# Side chains at the interface of a minibinder and an NTF2 family protein

The target was a nuclear transport factor 2 family protein from the Bacteroidota/Chlorobiota group.

Target sequence: MTLLERAQHLQDLASSGETIFEAIDTYYADDVEVVEATGETFHGRETQAGRVQEWIESVEAIHGGGLTAIAAHETAEGTGVVFAETTTDVTFKGAPRTQFDEVAVQRWEGGKVVHERFYYPTAGMNDGA

Starting minibinder: QRFKLPDPKVPKVGQGEIYYAEEDENIAIMINTKGNLVVLPLDPDGKLIAVTIPLGADADSITEEEFYKKLEKALDRIEELEAQ

Predicted structure:
Amino acid sequence: MTLLERAQHLQDLASSGETIFEAIDTYYADDVEVVEATGETFHGRETQAGRVQEWIESVEAIHGGGLTAIAAHETAEGTGVVFAETTTDVTFKGAPRTQFDEVAVQRWEGGKVVHERFYYPTAGMNDGA
Amino acid sequence: QRFKLPDPKVPKVGQGEIYYAEEDENIAIMINTKGNLVVLPLDPDGKLIAVTIPLGADADSITEEEFYKKLEKALDRIEELEAQ
């Protein structure tokens, strides 16, 4: 499996609450570092599994979303960098419906995510010519 | 110039390529499923400045000439935003 194929499979598994924990178990390193778009940093696959569970419990409804773009640069088998853009259209318990985009930048080593950082895209440009 | 890219190829919709611009900098150049060109340099200090340019209904058949034109505009916009 190429790095792109691994990263795509991670996203496929992560697209459903039925398979998202399989995604974490399969593709996250035990000592993964995750940096949220706010800059807050979390360490360990088990910590990330717990945070995902909390997120799932906070959701009232998912209206749409998923992976919108993916790119990978492989420097060795299962090693390199992945960019994944996603969109989420969601209602959290006690809050109004919201939609947001995120970019995850992942560093992969030996078929596992060892570092992941999330970003909110900062600008758009309407340049329809 | 901050980004010296060898002839980037036109991505398929939903995919992209990552290029090394200089000295460990990465730039992702993607076309997303919404039909937008997305250009994302990774700042070593952890800021991501993303520029999104609509390509219209022909995103899956964009010519190389039109792609490079839009890409150049995206890169110019990134430089503007970095200067703020």

Every structure and every effect on binding described here was computed, not measured.

## The binder's second and fourth strands

Trial 1 made four substitutions in the binder: Ile31→Thr, Lys34→His, Ala50→His and Ile53→Arg. The variant was predicted to bind far worse, and the start remained the working design. Lys34 had formed a salt bridge with target Asp101, while Ala50 and Ile53 had rested against target Pro121 and Met125. No reliable complex emerged, so we cannot say which change mattered.

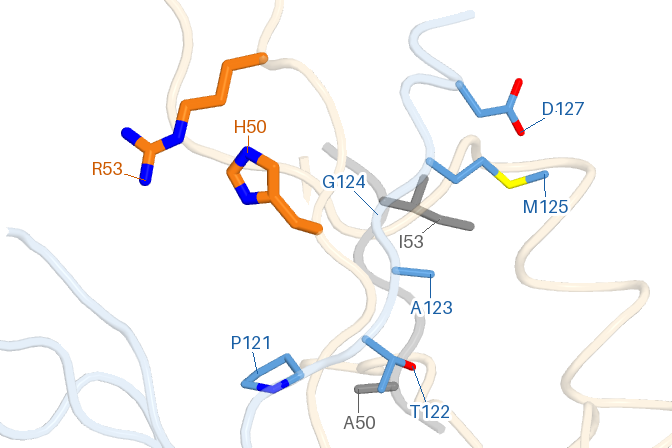
Ala50→His and Ile53→Arg near target Pro121 and Met125, overlaid on the earlier pose, with old side chains gray, new ones orange and target residues blue. In every panel, a dashed line is a polar contact in that particular model; the text goes by what most predictions agree on, which may be fewer bonds.

Trial 2, Met30→Phe, made the binder less likely to bind, by the model. Methionine had lain across target Ala69, Ile70, Ala71 and Phe83. Phenylalanine kept only Ala69 of these and picked up Glu85. Both side chains are hydrophobic, but a rigid ring probably could not follow this surface as a flexible chain did.

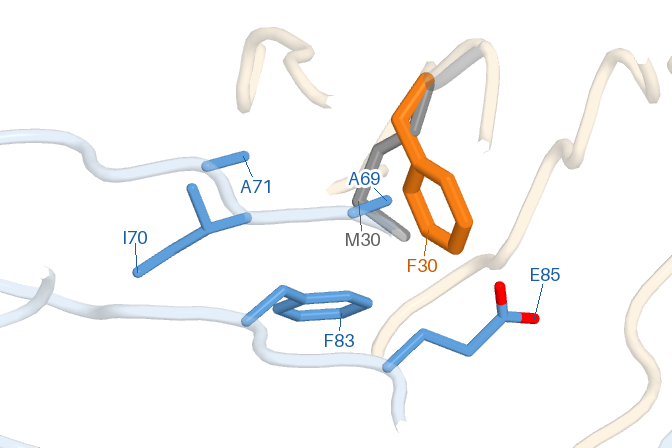
Met30→Phe beside target Ala69, Ile70, Ala71, Phe83 and Glu85.

In trial 3, Met30→Ala came with Ile53→Arg, and predicted binding was far worse. The model could not place the binder with confidence. Alanine is probably too short to cover methionine's patch, though the arginine also removed a hydrophobic side chain that had met target Met125.

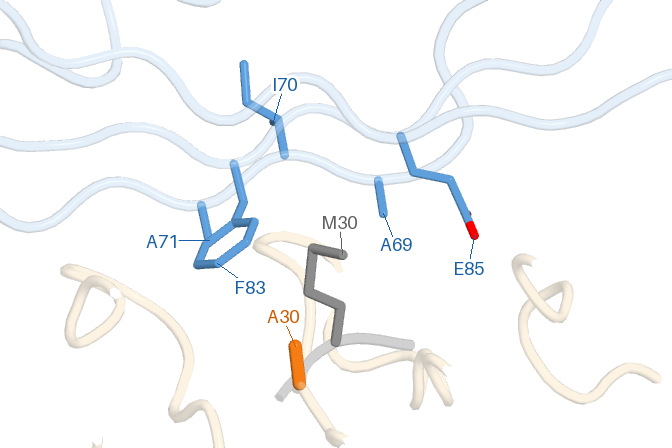
Met30→Ala with target Ala69, Ile70, Ala71 and Phe83.

## Around target Phe83

Trial 4 was Leu40→Phe, on the binder's third strand. It was predicted to bind better and became the working design. Leucine had reached only target Phe83, whereas the ring also reached Val103 and Tyr119. Here there was apparently hydrophobic surface available for a larger side chain to cover.

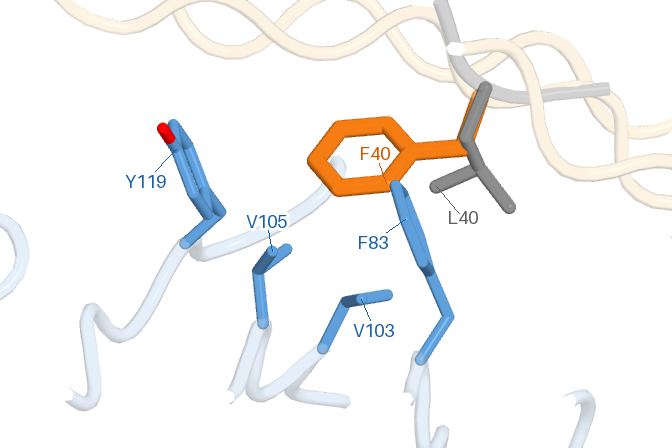
Leu40→Phe among target Phe83, Val103, Val105 and Tyr119.

With Ile18→Val in trial 5, predicted binding was about the same, and the substitution was not kept. On the binder's first strand, valine held on to target Ala71, Ala72, His73 and Phe83 but let go of Val81 and Val82. That extra reach seemed to count for little.

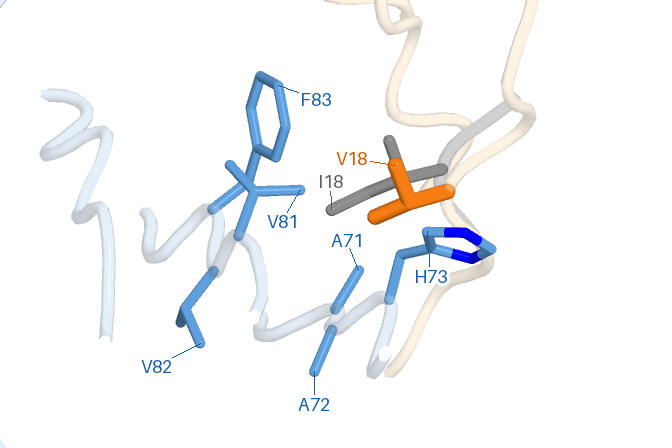
Ile18→Val near target Ala71, His73, Val81 and Phe83.

Trial 6 combined Ala28→Val, Val38→Phe, Phe40→Ser and Ile53→Ser. By the model, this variant was far less likely to bind. Serine took away the ring that had covered target Phe83, Val103 and Tyr119, which is a plausible cause. But with four changes and no dependable structure, it remained only a suspect.

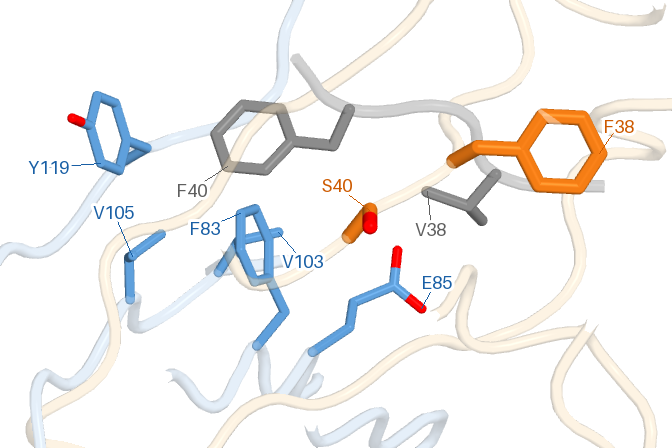
Phe40→Ser and Val38→Phe on the earlier pose, near target Phe83, Glu85, Val103 and Tyr119.

## The first strand and the far side of the sheet

Gly14→Met, Thr33→Met, Pro44→Glu and Leu48→Val made up trial 7, which was predicted to bind far worse. Binder Gly14 and Thr33 had made backbone hydrogen bonds to target Ile70 and Thr68, and Leu48 had lain against target Tyr119, Tyr120 and Pro121. Bulky methionines may have crowded the backbone pairing, but the model offered no trustworthy pose to check.

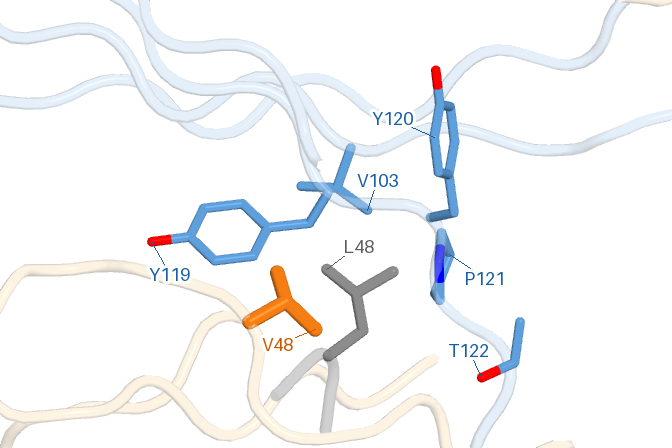
Leu48→Val on the earlier pose, beside target Tyr119, Tyr120 and Pro121.

Trial 8 tested Ile18→Leu, and the prediction was for worse binding. Leucine retained target His73, Val81 and Phe83 but lost Ala71, Ala72 and Val82. Recall that valine had kept both alanines. Valine and isoleucine branch close to the backbone, which suits a strand and probably put their bulk where this patch needed it.

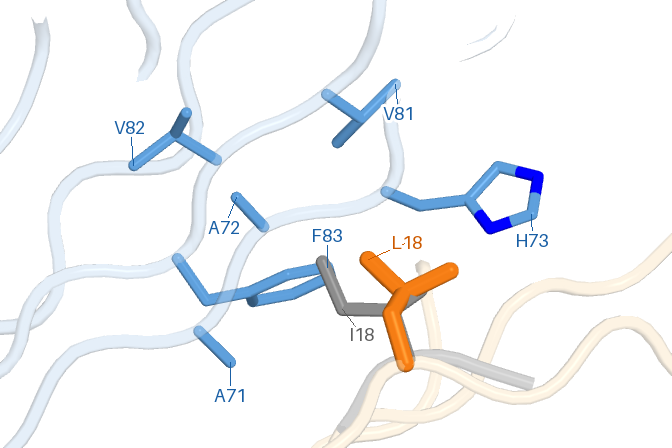
Ile18→Leu with target Ala71, Ala72, His73 and Val81.

Trial 9 brought Glu17→Tyr, Asn26→Glu and Asp43→Thr. The result was more likely to bind, by the model, and all three entered the working design. Where Asn26 had leaned on target Phe83, glutamate formed a salt bridge with target Arg107. Binder positions 17 and 43 only grazed the target, before and after. The charge pair is an attractive explanation, although it was not isolated, and binder Lys34 also gained a hydrogen bond to target Thr87.

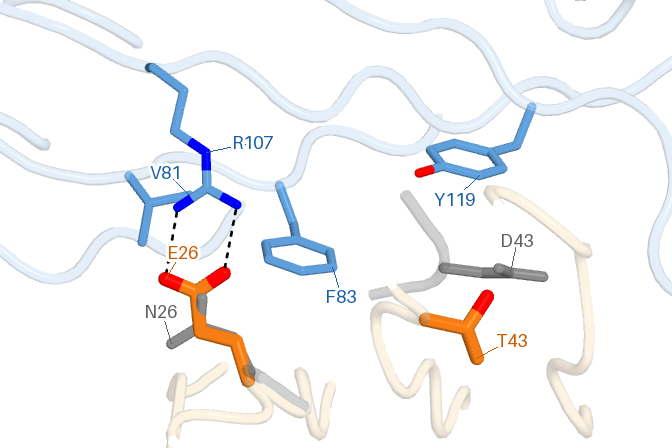
Asn26→Glu and Asp43→Thr with target Val81, Phe83, Arg107 and Tyr119.

## The middle of the sheet

For trial 10, Ala28→Glu with Val38→Gly, the model predicted far worse binding. The binder settled in a different pose. Ala28 had sat against target Phe83, while glutamate merely brushed Val81. A charge may have been unwelcome on that hydrophobic surface, and glycine may have loosened the binder's third strand.

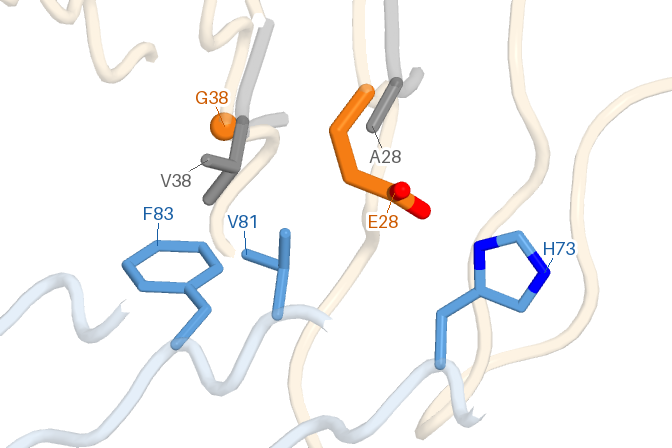
Ala28→Glu and Val38→Gly near target His73, Val81 and Phe83, with the old binder overlaid on the new pose.

Trial 11 paired Ile18→Val with Phe40→Tyr. This variant was predicted to bind far better, and it became the working design. Tyrosine kept the ring against target Phe83 and Val103, gave up Tyr119, and added a hydrogen bond to target Glu85. Valine again lost target Val81. Nearby, binder Leu48 gained target Val103, and the Gly46 backbone bonded to target Tyr119. Since valine alone had been neutral in an earlier design, the tyrosine hydroxyl was the likelier contributor, though it was never tested alone.

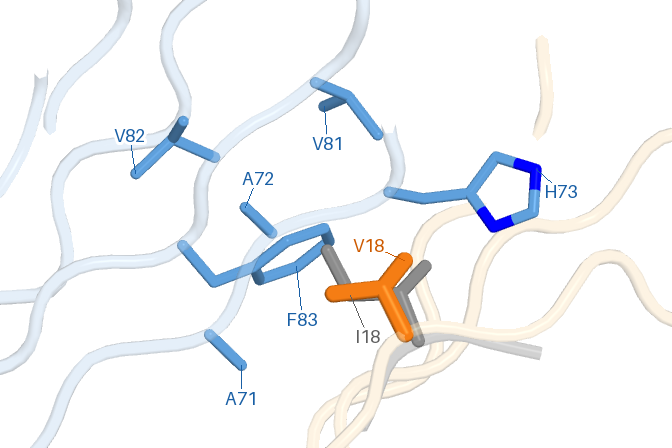
Ile18→Val with target Ala71, Ala72, His73 and Phe83.

In trial 12, Val38→Phe and Arg77→Gln left the binder far less likely to bind, by the model. Valine's slight touch on target Glu85 disappeared, as did the packing of binder Tyr40 against that residue. Gln77, on the binder's helix, gained target Met125. The new ring might have disturbed its neighbor Tyr40, but these small changes hardly explain so large a drop.

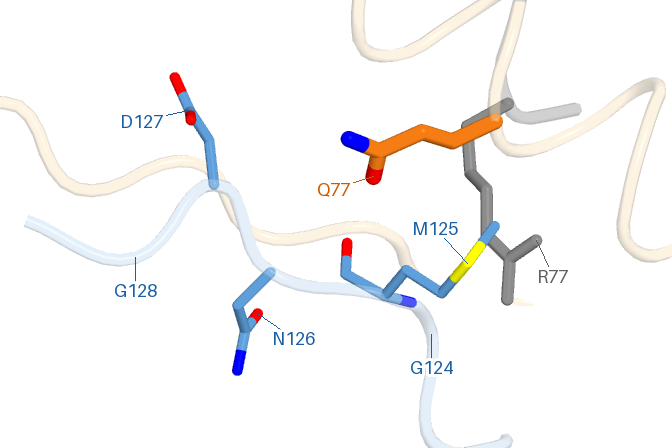
Arg77→Gln beside the target stretch from Gly124 to Gly128.

Leu48→Arg stood alone in trial 13 and was predicted to bind far worse. Leucine, on the fourth strand, had spanned target Val103 and Tyr119, and arginine kept only Tyr119. Contacts gained elsewhere, including binder Met30 on target Phe83, did not compensate. The likely lesson is that this spot needed a hydrophobic side chain and tolerated a charge poorly.

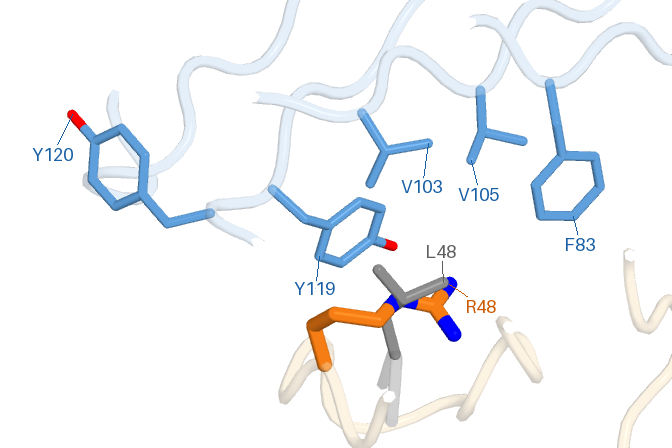
Leu48→Arg among target Phe83, Val103, Val105 and Tyr119.

## The backbone pairing and the loop after the second strand

Trial 14 introduced Tyr20→Thr, Glu26→Val, Ile31→Pro and Ile53→Phe, and predicted binding became far worse. Threonine lost tyrosine's contact with target His73, and valine lost target Val81, although Phe53 reached target Met125. The backbone hydrogen bond from binder Gly14 to target Ile70 also vanished. Proline fits poorly within strands and may have distorted the sheet, but the substitutions cannot be separated.

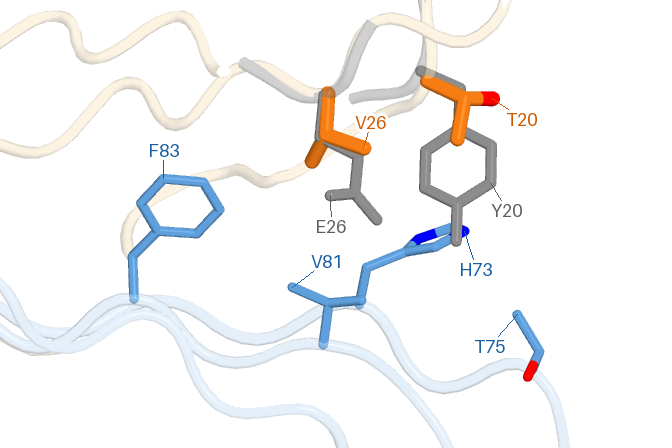
Glu26→Val and Tyr20→Thr with target His73, Thr75, Val81 and Phe83.

Asn32→Met and Leu81→Phe, in trial 15, gave a variant far less likely to bind, by the model. No convincing pose was found. Asn32 had nestled against target Thr68 and hydrogen-bonded to target Glu85, a bond methionine's side chain cannot replace. Binder Leu81 had no regular contact with the target, though a ring there could have upset the binder's own packing.

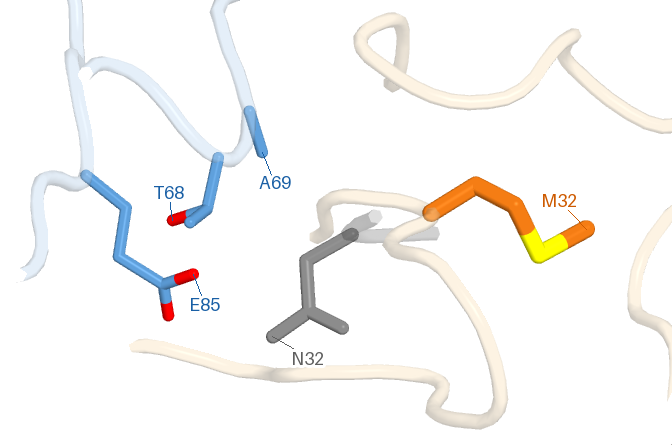
Asn32→Met on the earlier pose, beside target Thr68, Ala69 and Glu85.

Trial 16 made Ala28→Val, Thr33→Val, Tyr40→Arg and Ala50→Tyr. Far worse binding was predicted. Both valines preserved their predecessors' contacts, but Arg40 lost target Val103 and Glu85, and Tyr50 lost target Pro121. Notice that arginine made no salt bridge with Glu85, despite the opposite charge. The pose shifted too, and binder Val18 came away from target Ala71, Ala72 and Phe83.

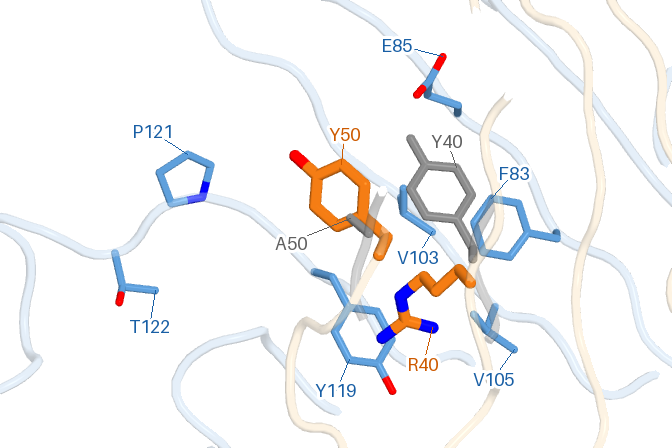
Tyr40→Arg and Ala50→Tyr with target Phe83, Glu85, Val103 and Pro121.

Trial 17 carried Tyr17→Asp, Lys34→Arg, Pro41→Leu and Ala50→Ser. It was predicted to bind better, so all four joined the working design. Arginine kept lysine's salt bridge with target Asp101 and added a hydrogen bond to target Thr87, as its branched, charged tip is well suited to do. Asp17 scarcely met the target, and Leu41 and Ser50 made no lasting contact. Arg34 offered the most visible explanation, though replacing proline might also have helped the third strand.

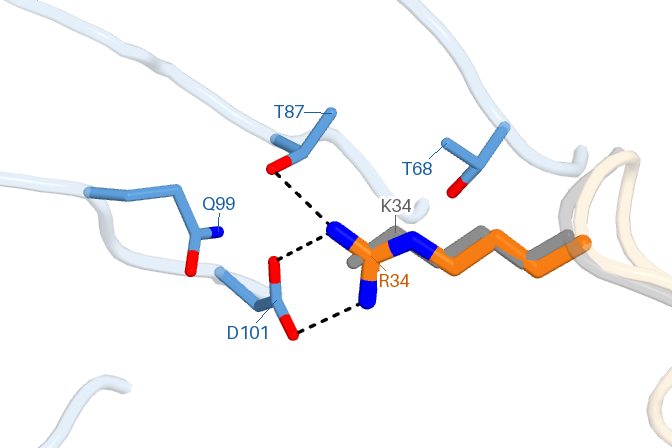
Lys34→Arg with target Thr68, Thr87, Gln99 and Asp101.

## The second and third strands

Leu42→Glu, in trial 18, was about as likely to bind, by the model, and was not carried forward. Glutamate still lay against target Phe83 and Val105, and added a salt bridge to target Arg107 and a hydrogen bond to target Tyr119. Meanwhile, binder Gly46 lost its backbone bond to Tyr119. That loss, along with the cost of stripping water from a charge, may have canceled the gains.

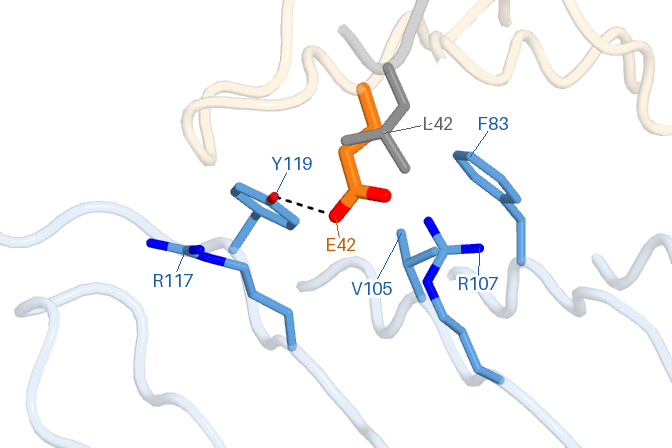
Leu42→Glu among target Phe83, Val105, Arg107 and Tyr119.

Trial 19 combined Met30→Ile and Val38→Ile and was predicted to bind far worse. Neither isoleucine kept a consistent hold on the target, so methionine's packing against target Ala69, Ile70 and Ala71 was gone. The pose moved, and binder Glu26 lost its salt bridge with target Arg107. This again suggested a need for methionine's long, unbranched chain, though position 38 changed too.

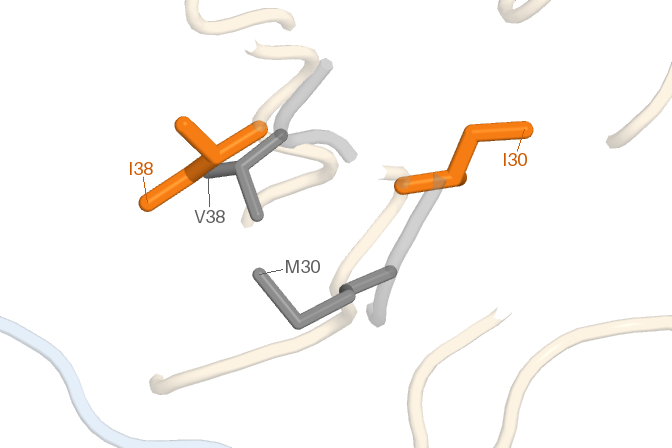
Met30→Ile and Val38→Ile, with the old binder overlaid on the new pose and no target residue near enough to show.

## The interface as a whole

The best design came from trial 17. It was predicted to bind far better than the start, with a confidently modelled interface. It carried Glu17→Asp, Ile18→Val, Asn26→Glu, Lys34→Arg, Leu40→Tyr, Pro41→Leu, Asp43→Thr and Ala50→Ser.

Final sequence: QRFKLPDPKVPKVGQGDVYYAEEDEEIAIMINTRGNLVVYLLTPDGKLISVTIPLGADADSITEEEFYKKLEKALDRIEELEAQ

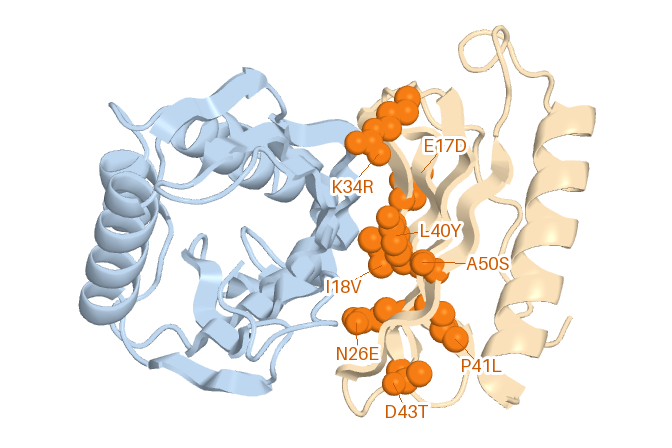
The final complex, with the target pale blue, the binder pale orange and the side chains that differ from the start as orange spheres.

So what did this target want? The predictions favored a binder that paired its backbone with one target strand, through Gly14 and Gly16 to target Ile70 and Thr33 to target Thr68, and covered the neighboring hydrophobic face. On the binder, that meant valine or isoleucine at 18, a small alanine at 28 against target Phe83, flexible methionine at 30, and leucine at 48 over target Val103 and Tyr119. Position 40 did best with an aromatic ring, especially a tyrosine reaching target Glu85.

Around that core, the favored design matched polar partners: binder Glu26 with target Arg107, Asn32 with target Glu85, and Arg34 with target Asp101 and Thr87. Binder position 42 accepted leucine or glutamate.

The clearest things to avoid, by the model, were leucine at binder position 18, phenylalanine at 30 and arginine at 48. Variants that replaced Ala28, Asn32 or Val38, or removed the ring at 40, also fared poorly in the predictions, but always in company with other substitutions, so those warnings are less certain.